Target, prefoldin subunit alpha from Thermogymnomonas acidicola (the sequence may be a single domain of it): MAGEEQVDVAEQIQYIKGLIDTTEAQIQVLSRALEDMIRARSILEDASLRSSKSLRVSIGAGIYVDAKLNLEEKVMVPIGSDTYIQESAEDAVKRLKSNEEEVKDSLGRLYAQRDELTIRYNNLLALVQASAQGR
Starting binder, a nanobody numbered sequentially along the chain shown: QVQLVESGGGLVQAGGSLRLSCAASGITVGDVGMAWYRQDPGKQRALVARIILLDYAVYDDSVKGRFTISRDNAKNTVHLQMNSLKPEDTAVYYCNAVDSGSLLQYWGQGTQVTVSS

Predicted complex (target, then binder):
Amino acid sequence: MAGEEQVDVAEQIQYIKGLIDTTEAQIQVLSRALEDMIRARSILEDASLRSSKSLRVSIGAGIYVDAKLNLEEKVMVPIGSDTYIQESAEDAVKRLKSNEEEVKDSLGRLYAQRDELTIRYNNLLALVQASAQGR
Amino acid sequence: QVQLVESGGGLVQAGGSLRLSCAASGITVGDVGMAWYRQDPGKQRALVARIILLDYAVYDDSVKGRFTISRDNAKNTVHLQMNSLKPEDTAVYYCNAVDSGSLLQYWGQGTQVTVSS
Repeated sequence: MAGEEQVDVAEQIQYIKGLIDTTEAQIQVLSRALEDMIRARSILEDASLRSSKSLRVSIGAGIYVDAKLNLEEKVMVPIGSDTYIQESAEDAVKRLKSNEEEVKDSLGRLYAQRDELTIRYNNLLALVQASAQGR
Repeated sequence: QVQLVESGGGLVQAGGSLRLSCAASGITVGDVGMAWYRQDPGKQRALVARIILLDYAVYDDSVKGRFTISRDNAKNTVHLQMNSLKPEDTAVYYCNAVDSGSLLQYWGQGTQVTVSS
């Protein structure tokens, strides 16, 4: 039954590698969402953009235009299910801070999961390598 | 070559404090998972604390509120601040690094912590 046990360990290694890859993909999605939220909040919080300073805005095809933001009016904020509300920039900042914390907590759990899976993967590989060298 | 070197262990009375340090070379502590494990006499190593990206930390229940793991990226070191020490905290403490990109883990040689009653 040694050959059947070795195949079972190889299947476990492959399964754990798949879980690591899935976890990494989830991390990448959430990391990009977090970066996007931080950038949006930074713009909404920038006092110089509330006055006369402009910023460059992409309009596609690598083309940028200078634009001035109207932050004295309400901003349009997504709240899920293709639904938007209008709220002050200050309230949008509060919403973004709350959402950022939720994403940071989820990222923390995903990083912990990735490290635990990596440890399991590494330990299984070491077991297989030790058995092969013992032959 | 990756190398982890622990320091800061020693003898301390119950209720006292110690600060463990782990100096890393061959890896950047900000890019990998860093942890402290302990080994009691006759037992296997057990997780004490782990630090993850954004300085998010996970602790064993027995040390929550008493121990703090932290990272110094400029010095490439990881620390374990151990407060309100108990005789039960007596063990060899090991620094651990987990590199998910290479799927490898690394260990230091350990530092002895002894808490007298």
All structures here were modelled and all changes in binding were computed, with nothing measured at the bench.

The first variant carried L103I. L103 sat in CDR3, the nanobody's third binding loop, where its side chain lay against K17, I20, T118 and Y121 of the target while its backbone hydrogen-bonded to N122. The edit kept the side chain nonpolar and the same size but moved its branch point closer to the backbone. L103I came out behind the parent in the prediction, so the parent, meaning the best design so far, was still the starting design. The model gave no reliable placement for I103, so its contacts could not be read. Since size and polarity hardly changed, the likely reason is side-chain shape.

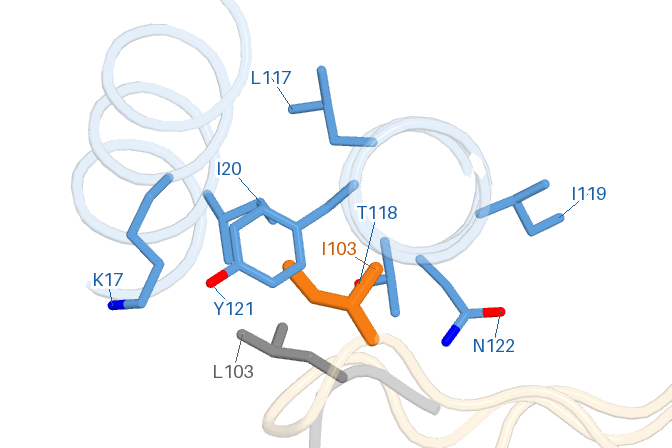
L103I laid onto the parent's pose, with the old side chain in gray, the new one in orange and target residues including K17, I20, T118, Y121 and N122 in blue. The close-ups each come from a single predicted structure, whose polar contacts are dashed; some don't hold up in repeat predictions, and the text doesn't count them.

The next variant, V58E, turned to the far end of CDR2, the second binding loop. V58 had no lasting contact with the target in the parent. The edit replaced a small nonpolar side chain with a longer, negatively charged one. It was expected to reduce affinity, and the parent was kept. No dependable pose came back for E58, so the contacts do not explain the drop. One possibility is that a charge was poorly tolerated where a nonpolar group had been.

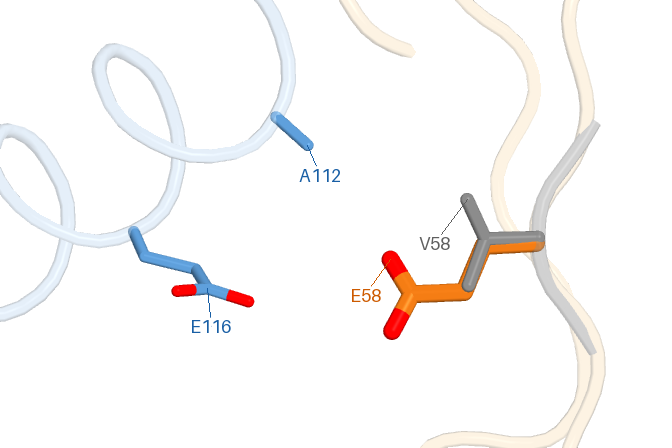
V58E laid onto the parent's pose, with target residues A112 and E116.

Y56F came next, also in CDR2. The parent's Y56 rested against G108, a target residue with no side chain of its own. The edit removed only the tyrosine's hydroxyl and left the aromatic ring. In the prediction the variant came out behind, and Y56 stayed. F56 could not be placed with confidence. The hydroxyl seems to have mattered, though the parent's listed contacts included no hydrogen bond from Y56, so they do not show how.

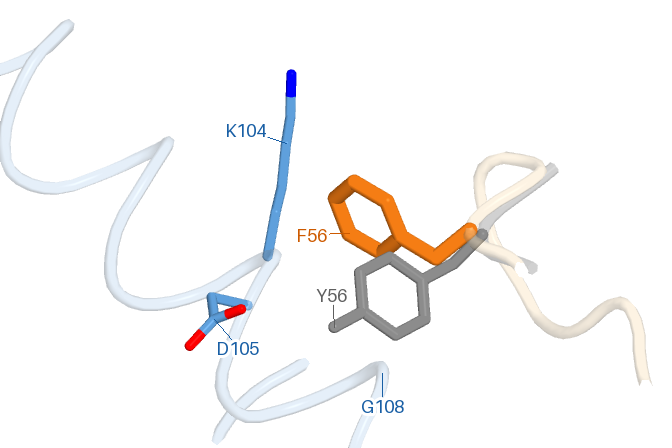
Y56F, with target residues K104, D105 and G108.

The same position was then given a larger aromatic side chain, Y56W. The starting point was unchanged, with Y56 lying against the target's G108. Tryptophan offers more surface than tyrosine and has a polar NH in place of the hydroxyl. This variant, too, was expected to bind less tightly than the parent, which was carried on unaltered. The pose of W56 was too uncertain to interpret. Extra bulk may have been hard to fit here, and an aromatic ring alone did not make up for losing tyrosine.

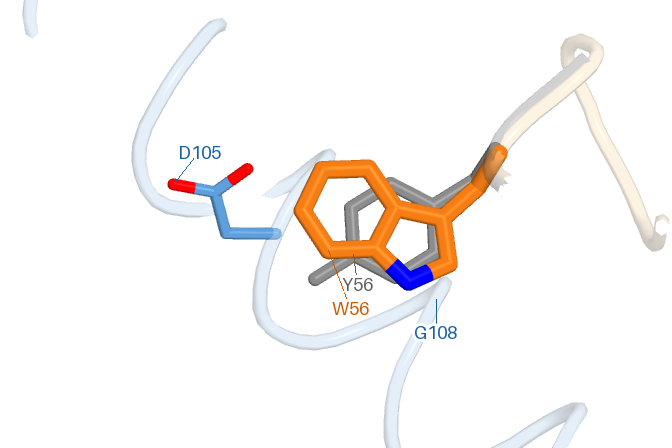
Y56W laid onto the parent's pose, with target residues D105 and G108.

L103F returned to CDR3. As before, L103 lay against the target's K17, I20, T118 and Y121, and its backbone held a hydrogen bond to N122. Phenylalanine is also nonpolar, but it is bulkier and carries a flat ring. L103F came out behind in the prediction, and leucine was retained. Again the model settled on no trustworthy position for the new side chain. With L103I also behind, the inference is that this spot is sensitive to shape and size as well as to nonpolar character.

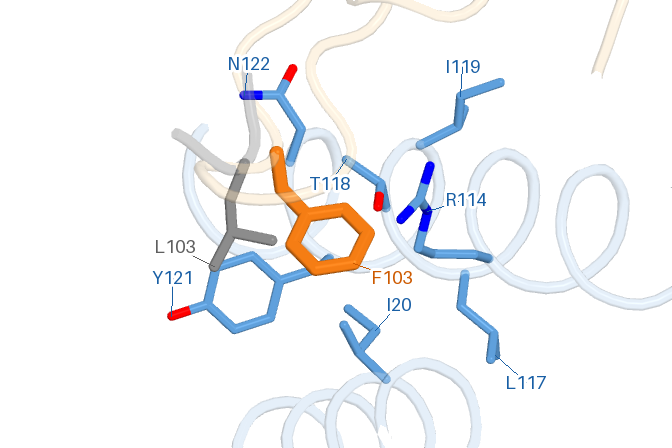
L103F laid onto the parent's pose, with target residues including I20, T118, Y121 and N122.

I52V trimmed a CDR2 residue. I52 was in contact with Y111 and A112 on one of the target's helices. Valine is nonpolar and branched like isoleucine, but one carbon smaller. The variant came out far ahead of the parent in the prediction, so I52V was carried forward and became part of the new parent. V52 held the same two contacts, with Y111 and A112, while Y56 of the nanobody gained one with R109. A plausible reading is that the smaller side chain let the neighboring parts of the loop sit better against the helix.

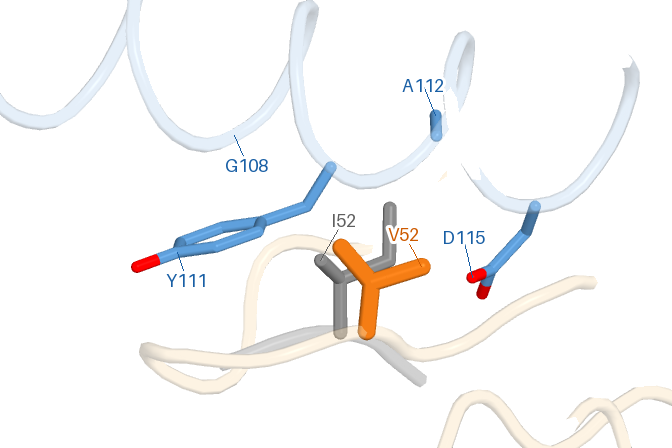
I52V, with target residues G108, Y111, A112 and D115.

V58E was then tried again, this time on the parent carrying I52V. Here V58 made only glancing contact with the target's A112. The chemistry of the edit was the same: a nonpolar side chain exchanged for an acidic one. V58E was expected to reduce affinity sharply, and V58 was kept. E58 once more had no pose firm enough to read. The repeat points the same way as the earlier test, and a charge beside a small nonpolar residue such as A112 is a reasonable, though unproven, explanation.

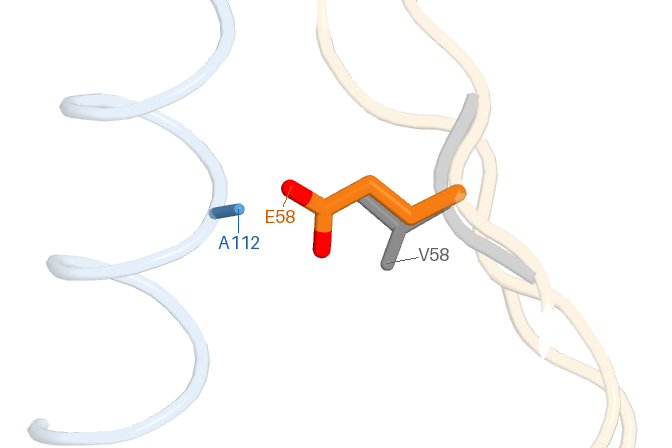
V58E laid onto the pose of the parent carrying I52V, with target residue A112.

V52E put an acidic group at the position that had just changed. V52 was lying against Y111 and A112 of the target. Glutamate is longer than valine and negatively charged. The variant came out far behind in the prediction, leaving V52 in the parent. No settled contacts could be assigned to E52. The likely cause is that a charged side chain was placed where the target offered mostly nonpolar surface, and D115 nearby carries a negative charge as well.

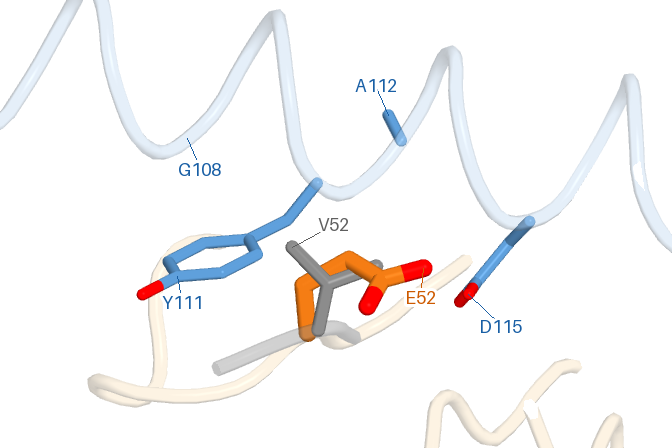
V52E laid onto the parent's pose, with target residues G108, Y111, A112 and D115.

S100K moved to the middle of CDR3. In the parent, the side chain of S100 hydrogen-bonded to R114 of the target and also lay against it. Lysine replaces this small polar group with a long, positively charged one. The edit was expected to reduce affinity by a wide margin, and serine stayed. The model did not place K100 reliably. Repulsion between lysine and the positively charged R114 is the simplest explanation, even though the acidic D115 is also close by.

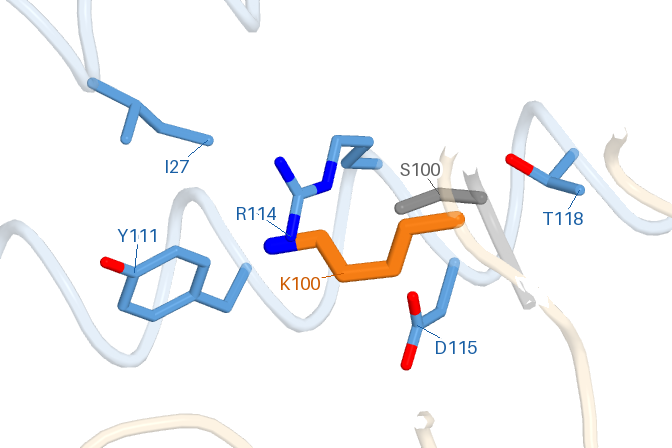
S100K laid onto the parent's pose, with target residues including R114, D115 and T118.

V52A shortened position 52 once more. V52 was still touching the target's Y111 and A112. Alanine keeps the nonpolar character but leaves only a single methyl group. In the prediction V52A came out ahead, by a clear step, and it replaced V52 in the parent. A52 kept both contacts. Around it, the nanobody's R50 gained contacts with A112 and D115, and Y56 gained one with A112, while L54 lost its contact with K104. The smaller residue probably made room for this rearrangement, and the opposite charges of R50 and D115 suit each other.

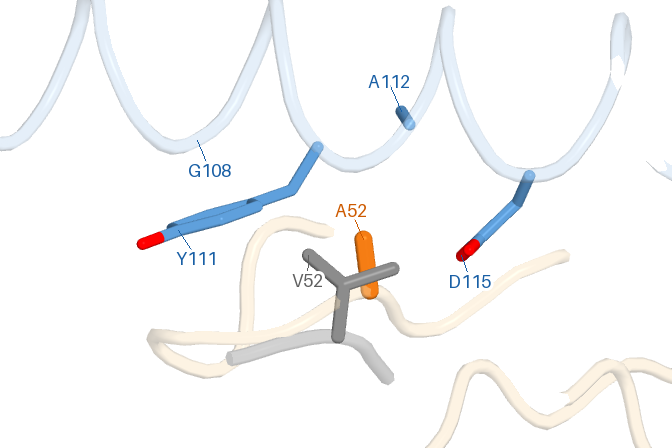
V52A, with target residues G108, Y111, A112 and D115.

Y56N tested a polar, non-aromatic side chain on the parent now carrying A52. Y56 was touching G108, R109 and A112 of the target, more than it had in the starting design. Asparagine is much smaller and has no ring. This variant was expected to weaken binding greatly, and tyrosine was retained. N56 had no pose clear enough to describe. The loss of a broad aromatic surface is the likely reason, since asparagine can cover far less of the helix.

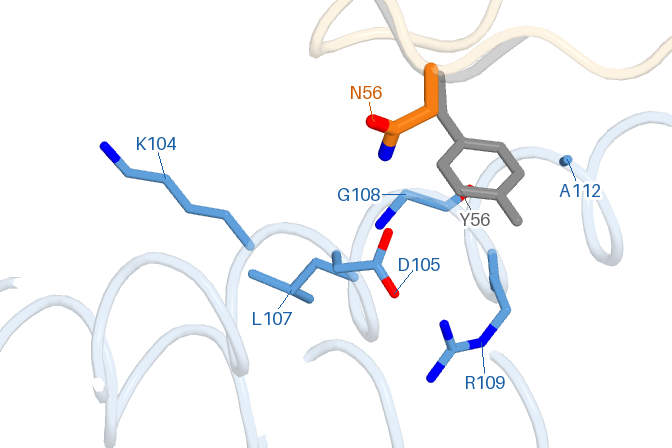
Y56N laid onto the parent's pose, with target residues including K104, G108, R109 and A112.

Y56T followed at the same place, with the parent's Y56 again against the target's G108, R109 and A112. Threonine keeps a hydroxyl but, like asparagine, is small and has no ring. Y56T came out far behind in the prediction, so the parent did not change. Its contacts could not be read with any confidence. A hydroxyl by itself was evidently not enough in the model, and the missing aromatic surface probably counted here too.

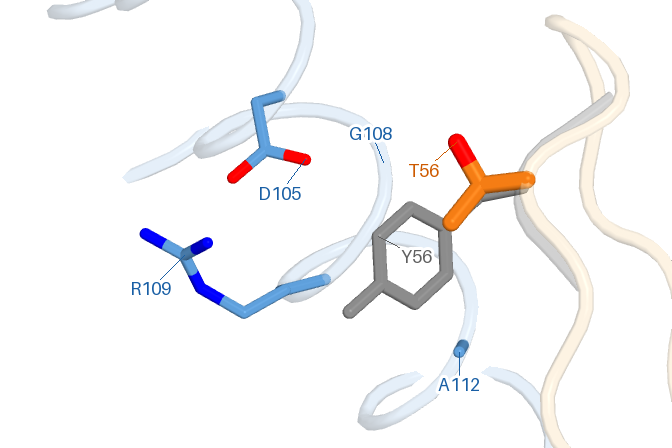
Y56T laid onto the parent's pose, with target residues D105, G108, R109 and A112.

A52G took the trimming of position 52 to its limit. A52 was in contact with the target's Y111 and A112, and R50 beside it in the loop reached A112 and D115. Glycine removes the last methyl group and makes the backbone more flexible. The edit was expected to reduce affinity, and alanine was kept. G52 retained only a slight touch on D115, and R50 lost its contacts with both A112 and D115. A small nonpolar group thus seems to be useful here, perhaps also because it limits the loop's freedom.

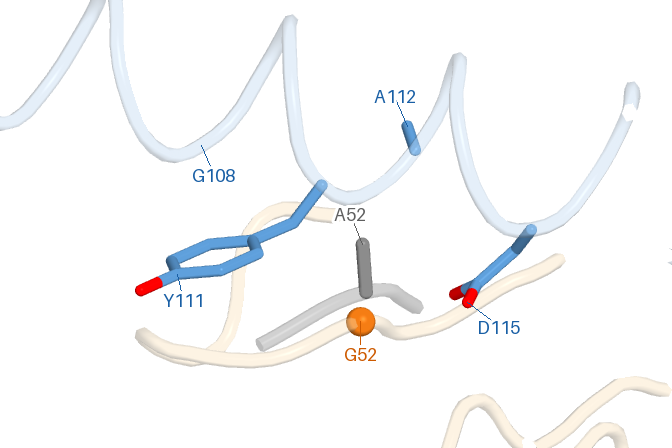
A52G, with target residues G108, Y111, A112 and D115.

S100T added one methyl group to the CDR3 serine. In the current parent, the side chain of S100 hydrogen-bonded to R114 and T118 of the target and lay against R114. Threonine keeps the hydroxyl but is bulkier. Despite the modest change, the variant came out far behind in the prediction, and S100 remained. T100 still hydrogen-bonded to R114 and touched R114, D115 and T118, but the hydrogen bond to T118 was gone. The whole pose shifted, and Q105 lost its contact and hydrogen bond with N122. The added bulk is the probable cause.

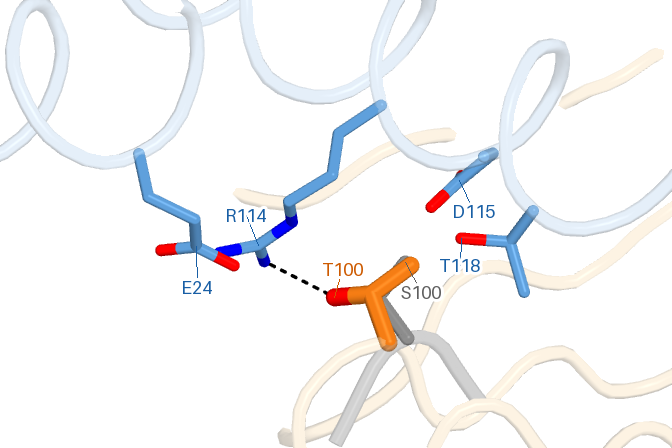
S100T, with target residues E24, R114, D115 and T118.

L54D brought a negative charge to CDR2. L54 lay against L107 and Y111 of the target. Aspartate is shorter and charged, and the positively charged K104 lies in the same region. L54D was expected to reduce affinity, so leucine was kept. D54 still touched Y111 but no longer L107, and it made no listed contact with K104. Losing a nonpolar partner for L107 is the likely cost.

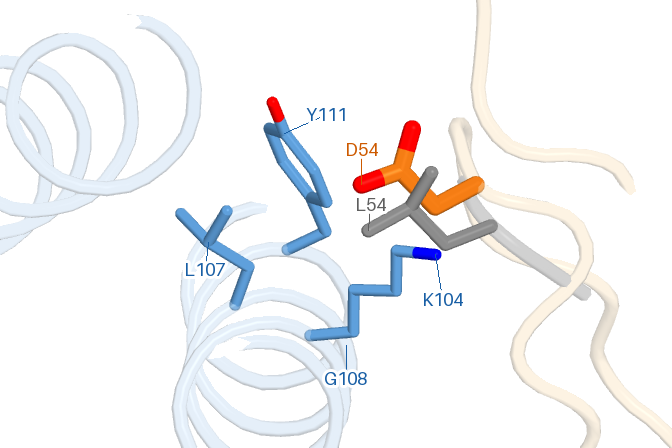
L54D, with target residues K104, L107, G108 and Y111.

S100Y tried a large aromatic side chain in CDR3. The parent's S100 still hydrogen-bonded to the target's R114 and T118 and lay against R114. Tyrosine has a hydroxyl too, but on a far bigger side chain. The variant came out level with the parent in the prediction, and with no gain to carry forward, S100 was kept. Y100 lay against I20, E24 and R114, with neither of serine's hydrogen bonds listed. Its broader contact may have made up for their loss.

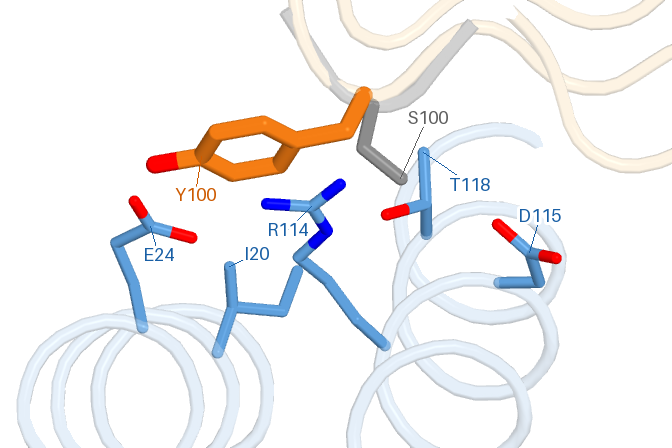
S100Y, with target residues I20, E24, R114, D115 and T118.

S100A removed the hydroxyl from the same serine, whose side chain hydrogen-bonded to R114 and T118 of the target. Alanine is close to serine in size but cannot form those bonds. S100A was expected to reduce affinity strongly, and the parent stood. A100 was not placed well enough for its contacts to be read. The lost hydrogen bonds are the natural explanation, as alanine brings no new surface to replace them.

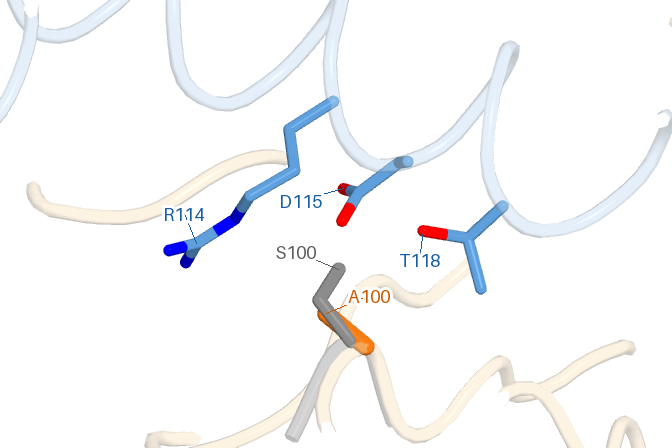
S100A laid onto the parent's pose, with target residues R114, D115 and T118.

The best design overall was therefore the starting nanobody with position 52 changed from isoleucine to alanine, by way of valine. It was predicted to bind far better than the start, with moderate confidence in its modelled interface: QVQLVESGGGLVQAGGSLRLSCAASGITVGDVGMAWYRQDPGKQRALVARIALLDYAVYDDSVKGRFTISRDNAKNTVHLQMNSLKPEDTAVYYCNAVDSGSLLQYWGQGTQVTVSS

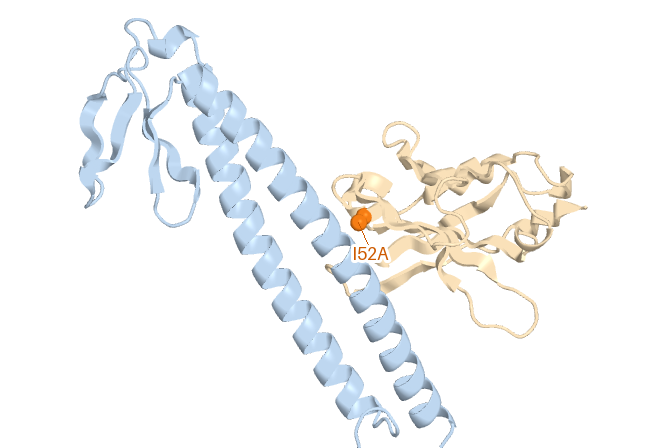
The whole modelled complex, with the target in pale blue, the binder in pale orange and the side chain that differs from the start as orange spheres.

For this target, the predictions favor a nanobody that lays CDR2 and CDR3 along the helical surface running from K104 to N123, with K17 adding to the contact. Position 52, facing Y111 and A112, wants a small nonpolar side chain: alanine was favored over valine, and valine over isoleucine, while glycine went too far and glutamate fared badly. Position 56 wants tyrosine against G108, R109 and A112. Phenylalanine and tryptophan were not adequate substitutes, and small side chains without a ring fell far behind. Position 54 is better nonpolar than acidic, next to L107 and Y111.

In CDR3, position 103 favors leucine against K17, T118 and Y121, as neither its isomer nor a larger ring did as well. Position 100 suits serine, which hydrogen-bonds to R114 and T118. Tyrosine was predicted to do equally well through broader contact, whereas alanine, threonine and lysine are best avoided. Acidic side chains are also best kept away from position 58, though the contacts never showed why. R50, L53, V98 and Q105 also touch the target in the final model, but none was varied, so their importance remains an open question.